Substitutions in a nanobody against a Marinimicrobia CSD protein

The target was the CSD domain-containing protein from a Marinimicrobia bacterium.

Target sequence: MNVGIVKKWDQLKGWGFISDLNDDEDYFFNISNVRKGIVIKEGMKVKFDITIGQRGDEAENIGII

Starting nanobody sequence: DVQLVESGGGLVNPGGSLRLSCAASGRTFRIGTMGWFRQAPGKEREFVVAITSDGNTADAVSLEGRFTISRDNAKNTVYLQINSLRPEDTAVYYCASLNHWLLGPDMEPDWFRYWGQGTLVTVSS

Co-folded model of the target and the binder:
């Protein structure tokens, strides 16, 4: 389980980036990977899992702390 | 570690053509999106063109297709072909990358994690 800060959030397009607090990497996420009931805002501290795939790295299972 | 090194900038005449190179190291060449941005004096960095690791491309609509990106997998290099050069194309051109196949006609600089040092293109009469 990783912890990061929402660096960028495009509400209209439904995706953004999380800056991981430990590894200094940025991870793409789609709104579909955010747990239900959570309203994403830039600067929000979140917990998430990392998936490494053919299209690159993604954050999944995104929740608030 | 990811490193991006641009080359090929210089002085060109209006109407001319120029090809820039970006040599990449690390995994970003194989898995993500690489792109070109430019920054004219006193202006913000703006998107020019990008290519995904599987070869899909997008370019800035405002540039009307004068800028073409290609990749050479054997050399881990992307190229920017600039045609019909105009004085307003004078800028520092930056290679950039991100570890996702994100692609679109209006990509933003803050999407990209890794950046080169830039190469200057000057278009004069």
């Amino acid at each position: 389980m990783n912890v990061g800060i929402v660096k960028k959030w495009d509400q209209l397009k439904g995706w953004g980036f999380i800056s991981d607090l430990n590894d200094d990497e940025d991870y793409f996420f789609n709104i579909s990977n955010v747990r239900k009931g959570i309203v994403i805002k830039e600067g929000m501290k979140v917990k998430f899992d990392i998936t490494i795939g053919q299209r690159g790295d993604e954050a999944e299972n995104i929740g608030i702390i | 570690d990811v490193q991006l090194v641009e080359s090929g900038g210089g002085l060109v005449n209006p109407g001319g053509s120029l090809r820039l190179s970006c040599a990449a190291s690390g995994r970003t060449f194989r898995i993500g999106t690489m792109g070109w941005f430019r920054q004219a004096p006193g202006k913000e960095r703006e998107f020019v063109v990008a290519i995904t690791s599987d070869g899909n491309t997008a370019d800035a609509v405002s540039l009307e297709g004068r800028f073409t990106i290609s990749r050479d997998n054997a050399k881990n290099t992307v190229y920017l072909q600039i045609n019909s050069l105009r004085p307003e194309d004078t800028a520092v051109y930056y290679c950039a990358s991100l570890n996702h196949w994100l692609l679109g006609p209006d990509m933003e600089p803050d999407w990209f994690r890794y950046w080169g040092q830039g190469t200057l293109v000057t278009v004069s009469s």

All structures and binding effects described here were inferred by computation, and none was measured.

The first trial made the substitution Y114→V in the binder's CDR3 loop (numbering is sequential along each chain), and computed binding went down. Y114 had formed a hydrogen bond with E25, on a strand of the target. Valine is short and has no hydroxyl to offer a carboxylate, so loss of that bond was a plausible cause, although the variant could not be placed reliably on the target. The starting design remained the incumbent, the best design so far.

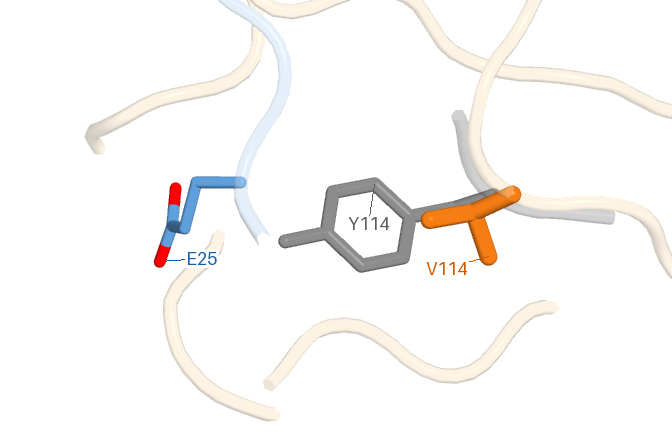
Y114→V beside target E25, with the old side chain in gray, the new one in orange and the target in blue. Only one of the repeated predictions is pictured each time, with dashes for its possible hydrogen bonds; the description keeps to bonds found in a majority of the models.

Trial 2, R113→N, was disfavored by the calculation. In the incumbent, this CDR3 arginine made a salt bridge with target D24 and a hydrogen bond to the same residue's backbone. Asparagine can donate hydrogen bonds, but it is neutral and much shorter. Its own contacts were uncertain, and the missing charge and reach were the likely reasons for the decline.

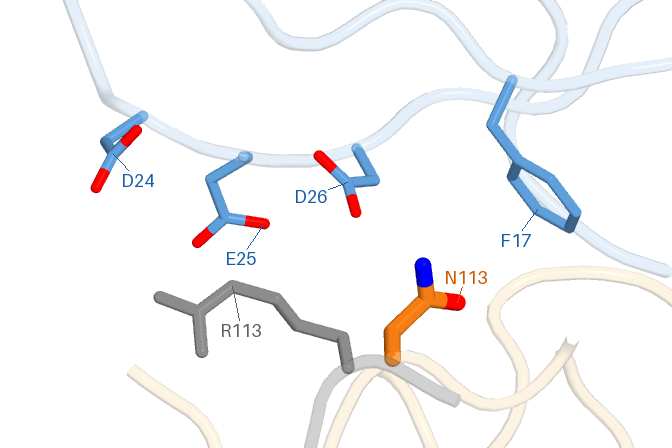
R113→N with target F17, D24, E25 and D26.

With H100→S in trial 3, computed binding fell. H100, also in CDR3, had rested against target F28 and E58 while hydrogen bonding to E58. Histidine suits such a mixed site because its ring provides both a flat face and polar nitrogens. No dependable model of the serine complex emerged, but so small a side chain probably could not do both jobs.

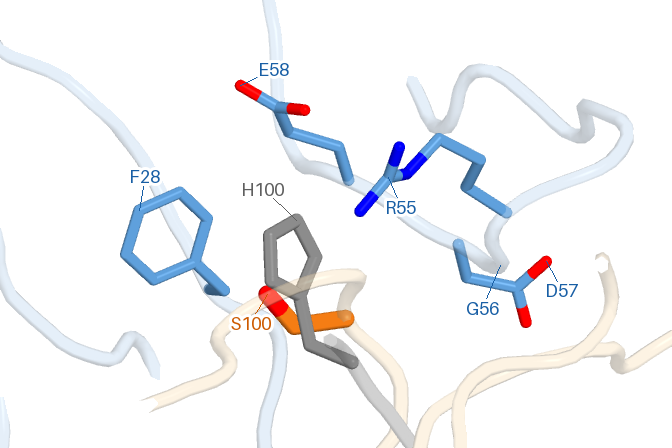
H100→S among target F28, R55, G56, D57 and E58.

Trial 4 introduced R113→P, which lowered computed binding. Proline has no charge to pair with target D24 and no side-chain donor for its backbone. It also restricts the binder's own backbone, which may have added to the cost, though the variant's structure was too uncertain to tell.

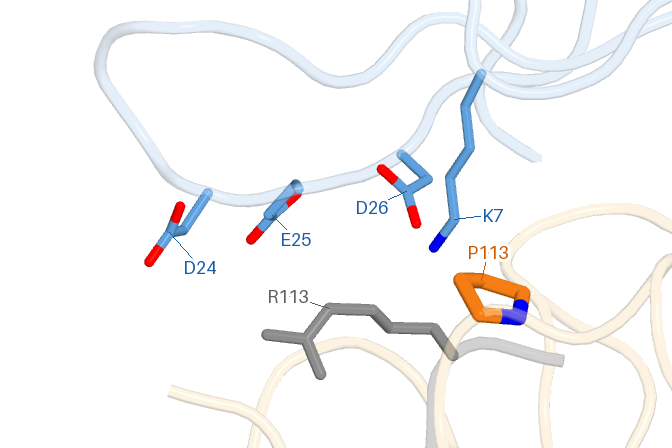
R113→P near target K7, D24, E25 and D26.

The calculation disfavored R113→H in trial 5. Histidine is shorter than arginine and mostly uncharged at neutral pH, making it a weak replacement in a salt bridge with target D24. Its placement was unresolved, but the asparagine, proline and histidine results together suggested that the target's acidic stretch from D24 to D26 preferred a long, positive side chain.

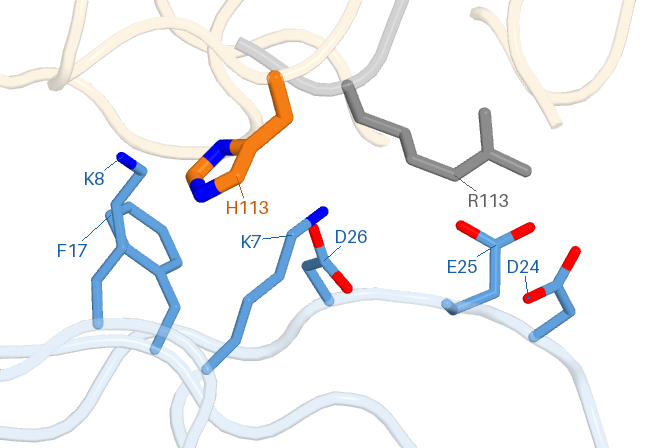
R113→H with target K7, K8, F17, D24, E25 and D26.

In trial 6, W111→Y raised computed binding. The binder's tryptophan, in CDR3, had lain against target K8, W15 and F17. Tyrosine kept the contacts with K8 and F17 but gave up the one with W15. Elsewhere, binder L98 came to rest on target F17 and binder Y114 gained packing against target E25, while the salt bridge from binder D110 to target K8 disappeared.

The smaller ring may have let the neighboring residues settle closer, repaying the lost interactions. A substitution can thus change contacts beyond its own position. This variant became the incumbent, and Y111 was carried forward.

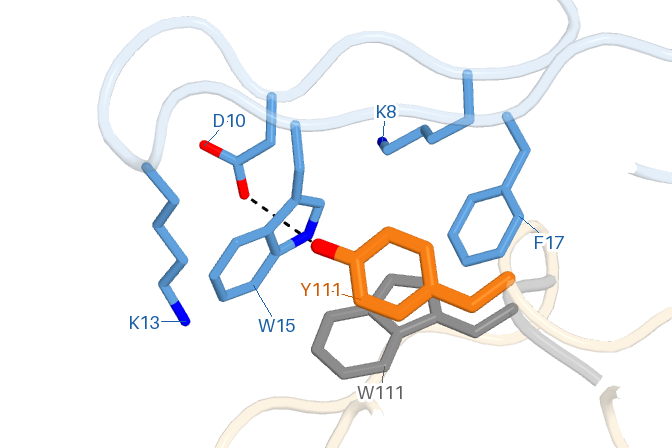
W111→Y with target K8, D10, K13, W15 and F17.

Trial 7 made Y114→F in the new incumbent, and computed binding dropped. Y114 now both packed against target E25 and hydrogen bonded to it. Phenylalanine is an informative comparison because it keeps the ring and removes only the hydroxyl. The result pointed to the hydrogen bond as important, although there was no trustworthy geometry to confirm this.

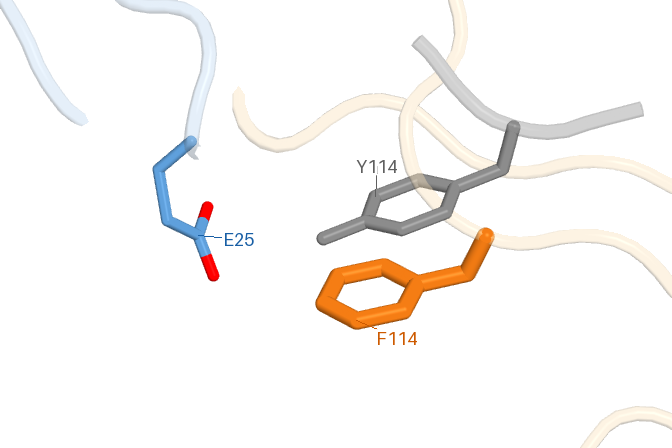
Y114→F beside target E25.

Y111→N, in trial 8, was strongly disfavored. The tyrosine had presented a broad ring to target K8 and F17, and both the hydrocarbon stem of a lysine and the ring of a phenylalanine make good partners for such a surface. The variant could not be positioned with confidence, but a small polar amide would be expected to forfeit most of that packing.

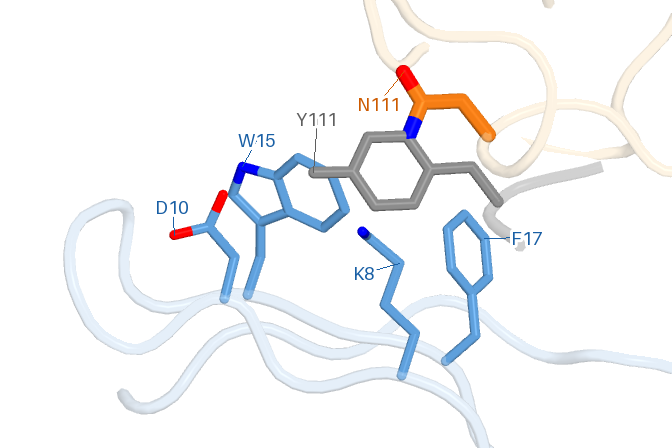
Y111→N with target K8, D10, W15 and F17.

Computed binding went down with H100→V in trial 9. In this incumbent, H100 touched target R55 as well as F28 and E58, and it retained its hydrogen bond to E58. Valine offers nonpolar surface but has neither a flat ring nor a side-chain donor. Where it would sit was unclear, but hydrophobicity alone seemed insufficient here.

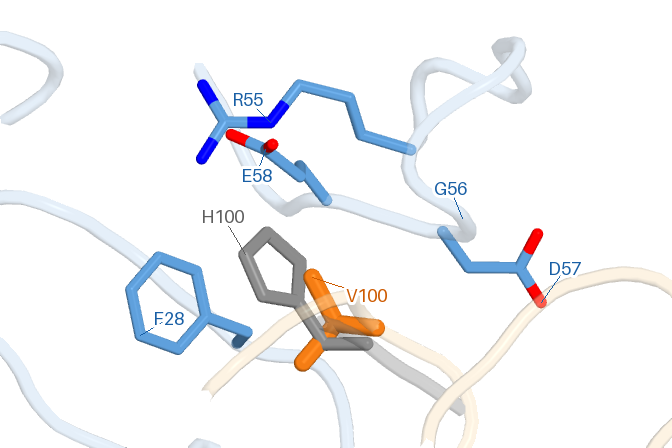
H100→V among target F28, R55, G56, D57 and E58.

Trial 10 tested Y111→L, and the calculation disfavored it, though less severely than it had asparagine. No reliable arrangement was found for the variant. Leucine could plausibly preserve some nonpolar contact with target K8 and F17, but its branched shape may have fitted them less well than the flat tyrosine did.

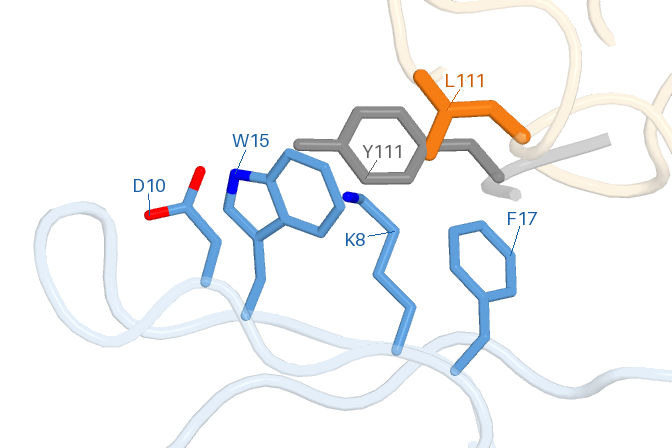
Y111→L with target K8, D10, W15 and F17.

In trial 11, Y111→H sent computed binding sharply down. The new contacts could not be established, but an aromatic ring was evidently not enough to replace tyrosine against target K8 and F17. The smaller, polar histidine and asparagine had cost more than leucine, while tryptophan had also trailed tyrosine. The site therefore appeared to prefer ample nonpolar surface of about tyrosine's size.

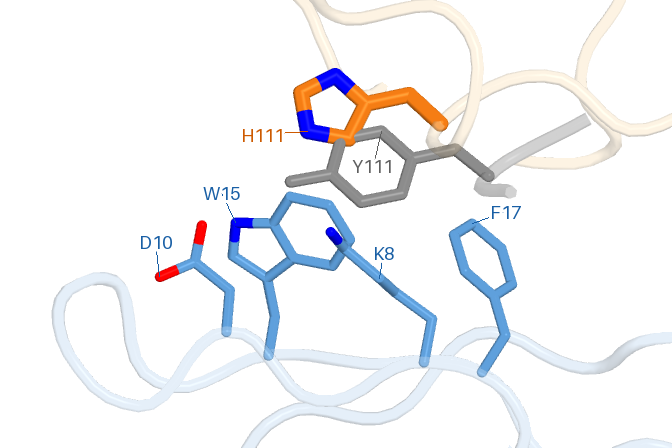
Y111→H with target K8, D10, W15 and F17.

Trial 12, W101→P, left computed binding about the same. This CDR3 tryptophan had leaned on target Q54 and R55, with a hydrogen bond joining its backbone to that of R55. Proline kept only the packing against R55, and binder Y114 also lost its packing on target E25. The contacts did not explain why these losses cost so little, though proline may have compensated by stiffening the loop. The incumbent kept W101.

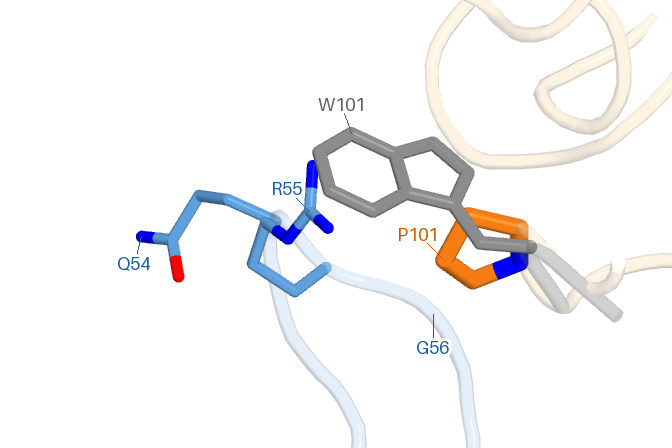
W101→P beside target Q54, R55 and G56.

The calculation heavily disfavored H100→N in trial 13. Asparagine can sometimes mimic a histidine's hydrogen bond, but it has no ring to lay against target F28, R55 and E58. Serine, valine and asparagine had all fallen short, consistent with a need for packing and hydrogen bonding together. Without a credible model of the complex, it was unclear why asparagine fared especially poorly.

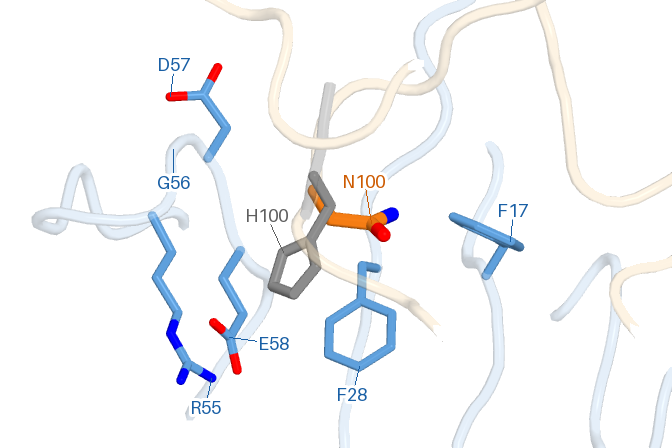
H100→N among target F17, F28, R55, G56, D57 and E58.

Trial 14 repeated Y114→V, this time with Y111 present, and computed binding declined. The valine's position again remained uncertain, but it lacked the hydroxyl and ring with which tyrosine could bond to and lie against target E25. The change at binder position 111 had not relaxed the preference for tyrosine at 114.

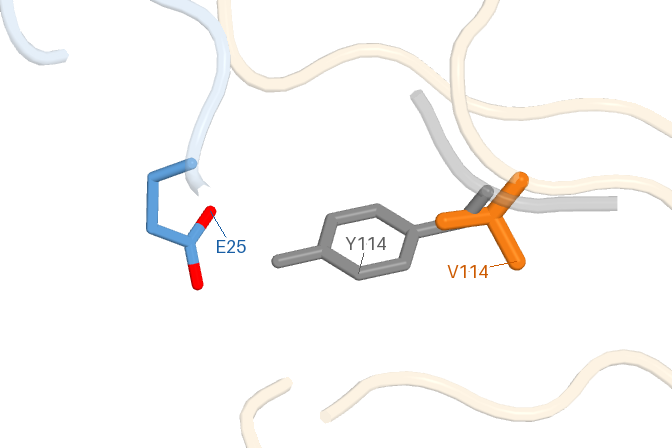
Y114→V next to target E25.

L102→D in trial 15 produced a large fall in computed binding. L102, in CDR3, had nestled against the aromatic rings of target W15 and F17. Burying aspartate there would strip water from a charged group without giving it a countercharge. That was the probable penalty, although the variant yielded no convincing bound structure.

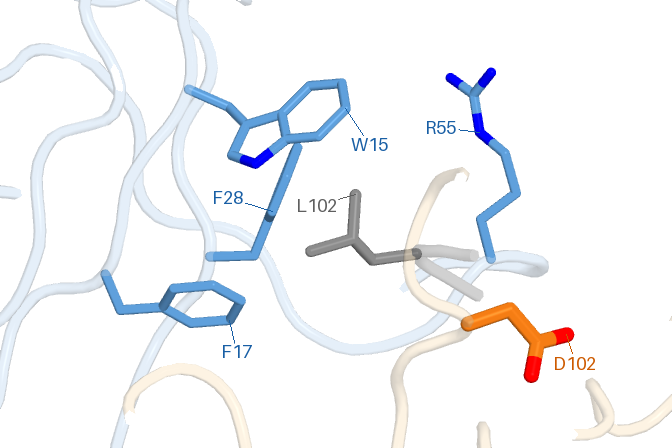
L102→D, with the variant laid onto the earlier design's pose, near target W15, F17, F28 and R55.

Trial 16 made G104→S, and computed binding went up by a wide margin. This CDR3 glycine had no consistent contact with the target, and serine only grazed K13, in a target loop. Elsewhere, binder Y111 gained a hydrogen bond to target W15.

The faint direct contact hardly explained so large an effect. Because serine allows fewer backbone conformations than glycine, it may have steadied CDR3 in a shape that positioned Y111 better. The variant became the incumbent.

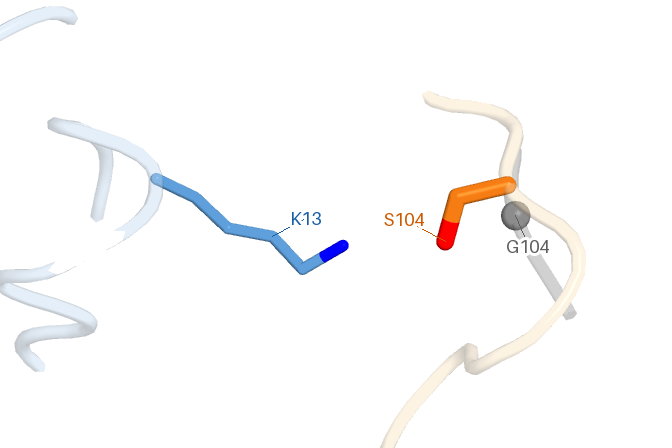
G104→S beside target K13.

The best design overall was W111→Y/G104→S. The calculation favored it strongly over the starting nanobody, and its interface was predicted with moderate confidence.

Final nanobody sequence: DVQLVESGGGLVNPGGSLRLSCAASGRTFRIGTMGWFRQAPGKEREFVVAITSDGNTADAVSLEGRFTISRDNAKNTVYLQINSLRPEDTAVYYCASLNHWLLSPDMEPDYFRYWGQGTLVTVSS

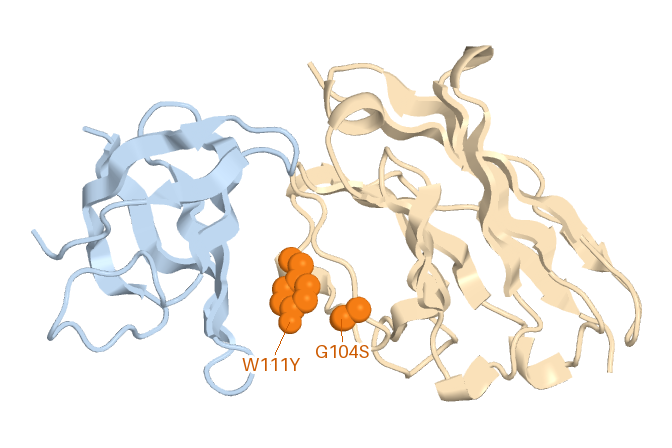
The whole final complex, with the target in pale blue, the binder in pale orange and the side chains from W111→Y/G104→S as orange spheres.

The predictions favored a binder whose CDR3 covered the target's aromatic W15, F17 and F28 with nonpolar and ring-shaped side chains. In the final model, binder L102 lay against all of these, and L98 against F17. Binder Y111 packed with target K8, W15 and F17 and hydrogen bonded to D10 and W15, while binder H100 combined packing on target F28 and R55 with a hydrogen bond to E58. Serine was preferred to glycine at binder position 104, perhaps for loop shape, and position 101 tolerated proline in place of tryptophan.

Around this core, the predictions favored complementary charges and hydrogen bond donors, notably binder R113 for target D24 and binder Y114 for target E25. The final model also paired binder R27, D106 and E108 with target D57, K13 and K8, respectively, and showed backbone hydrogen bonds from binder N99 to target D57 and from binder D110 and F112 to target K7, though none of those positions was varied. The binder changes to avoid, by these calculations, were a negative charge at 102, a smaller side chain at 111 (especially a polar one), and loss of the histidine ring at 100, the arginine at 113 or the tyrosine hydroxyl at 114.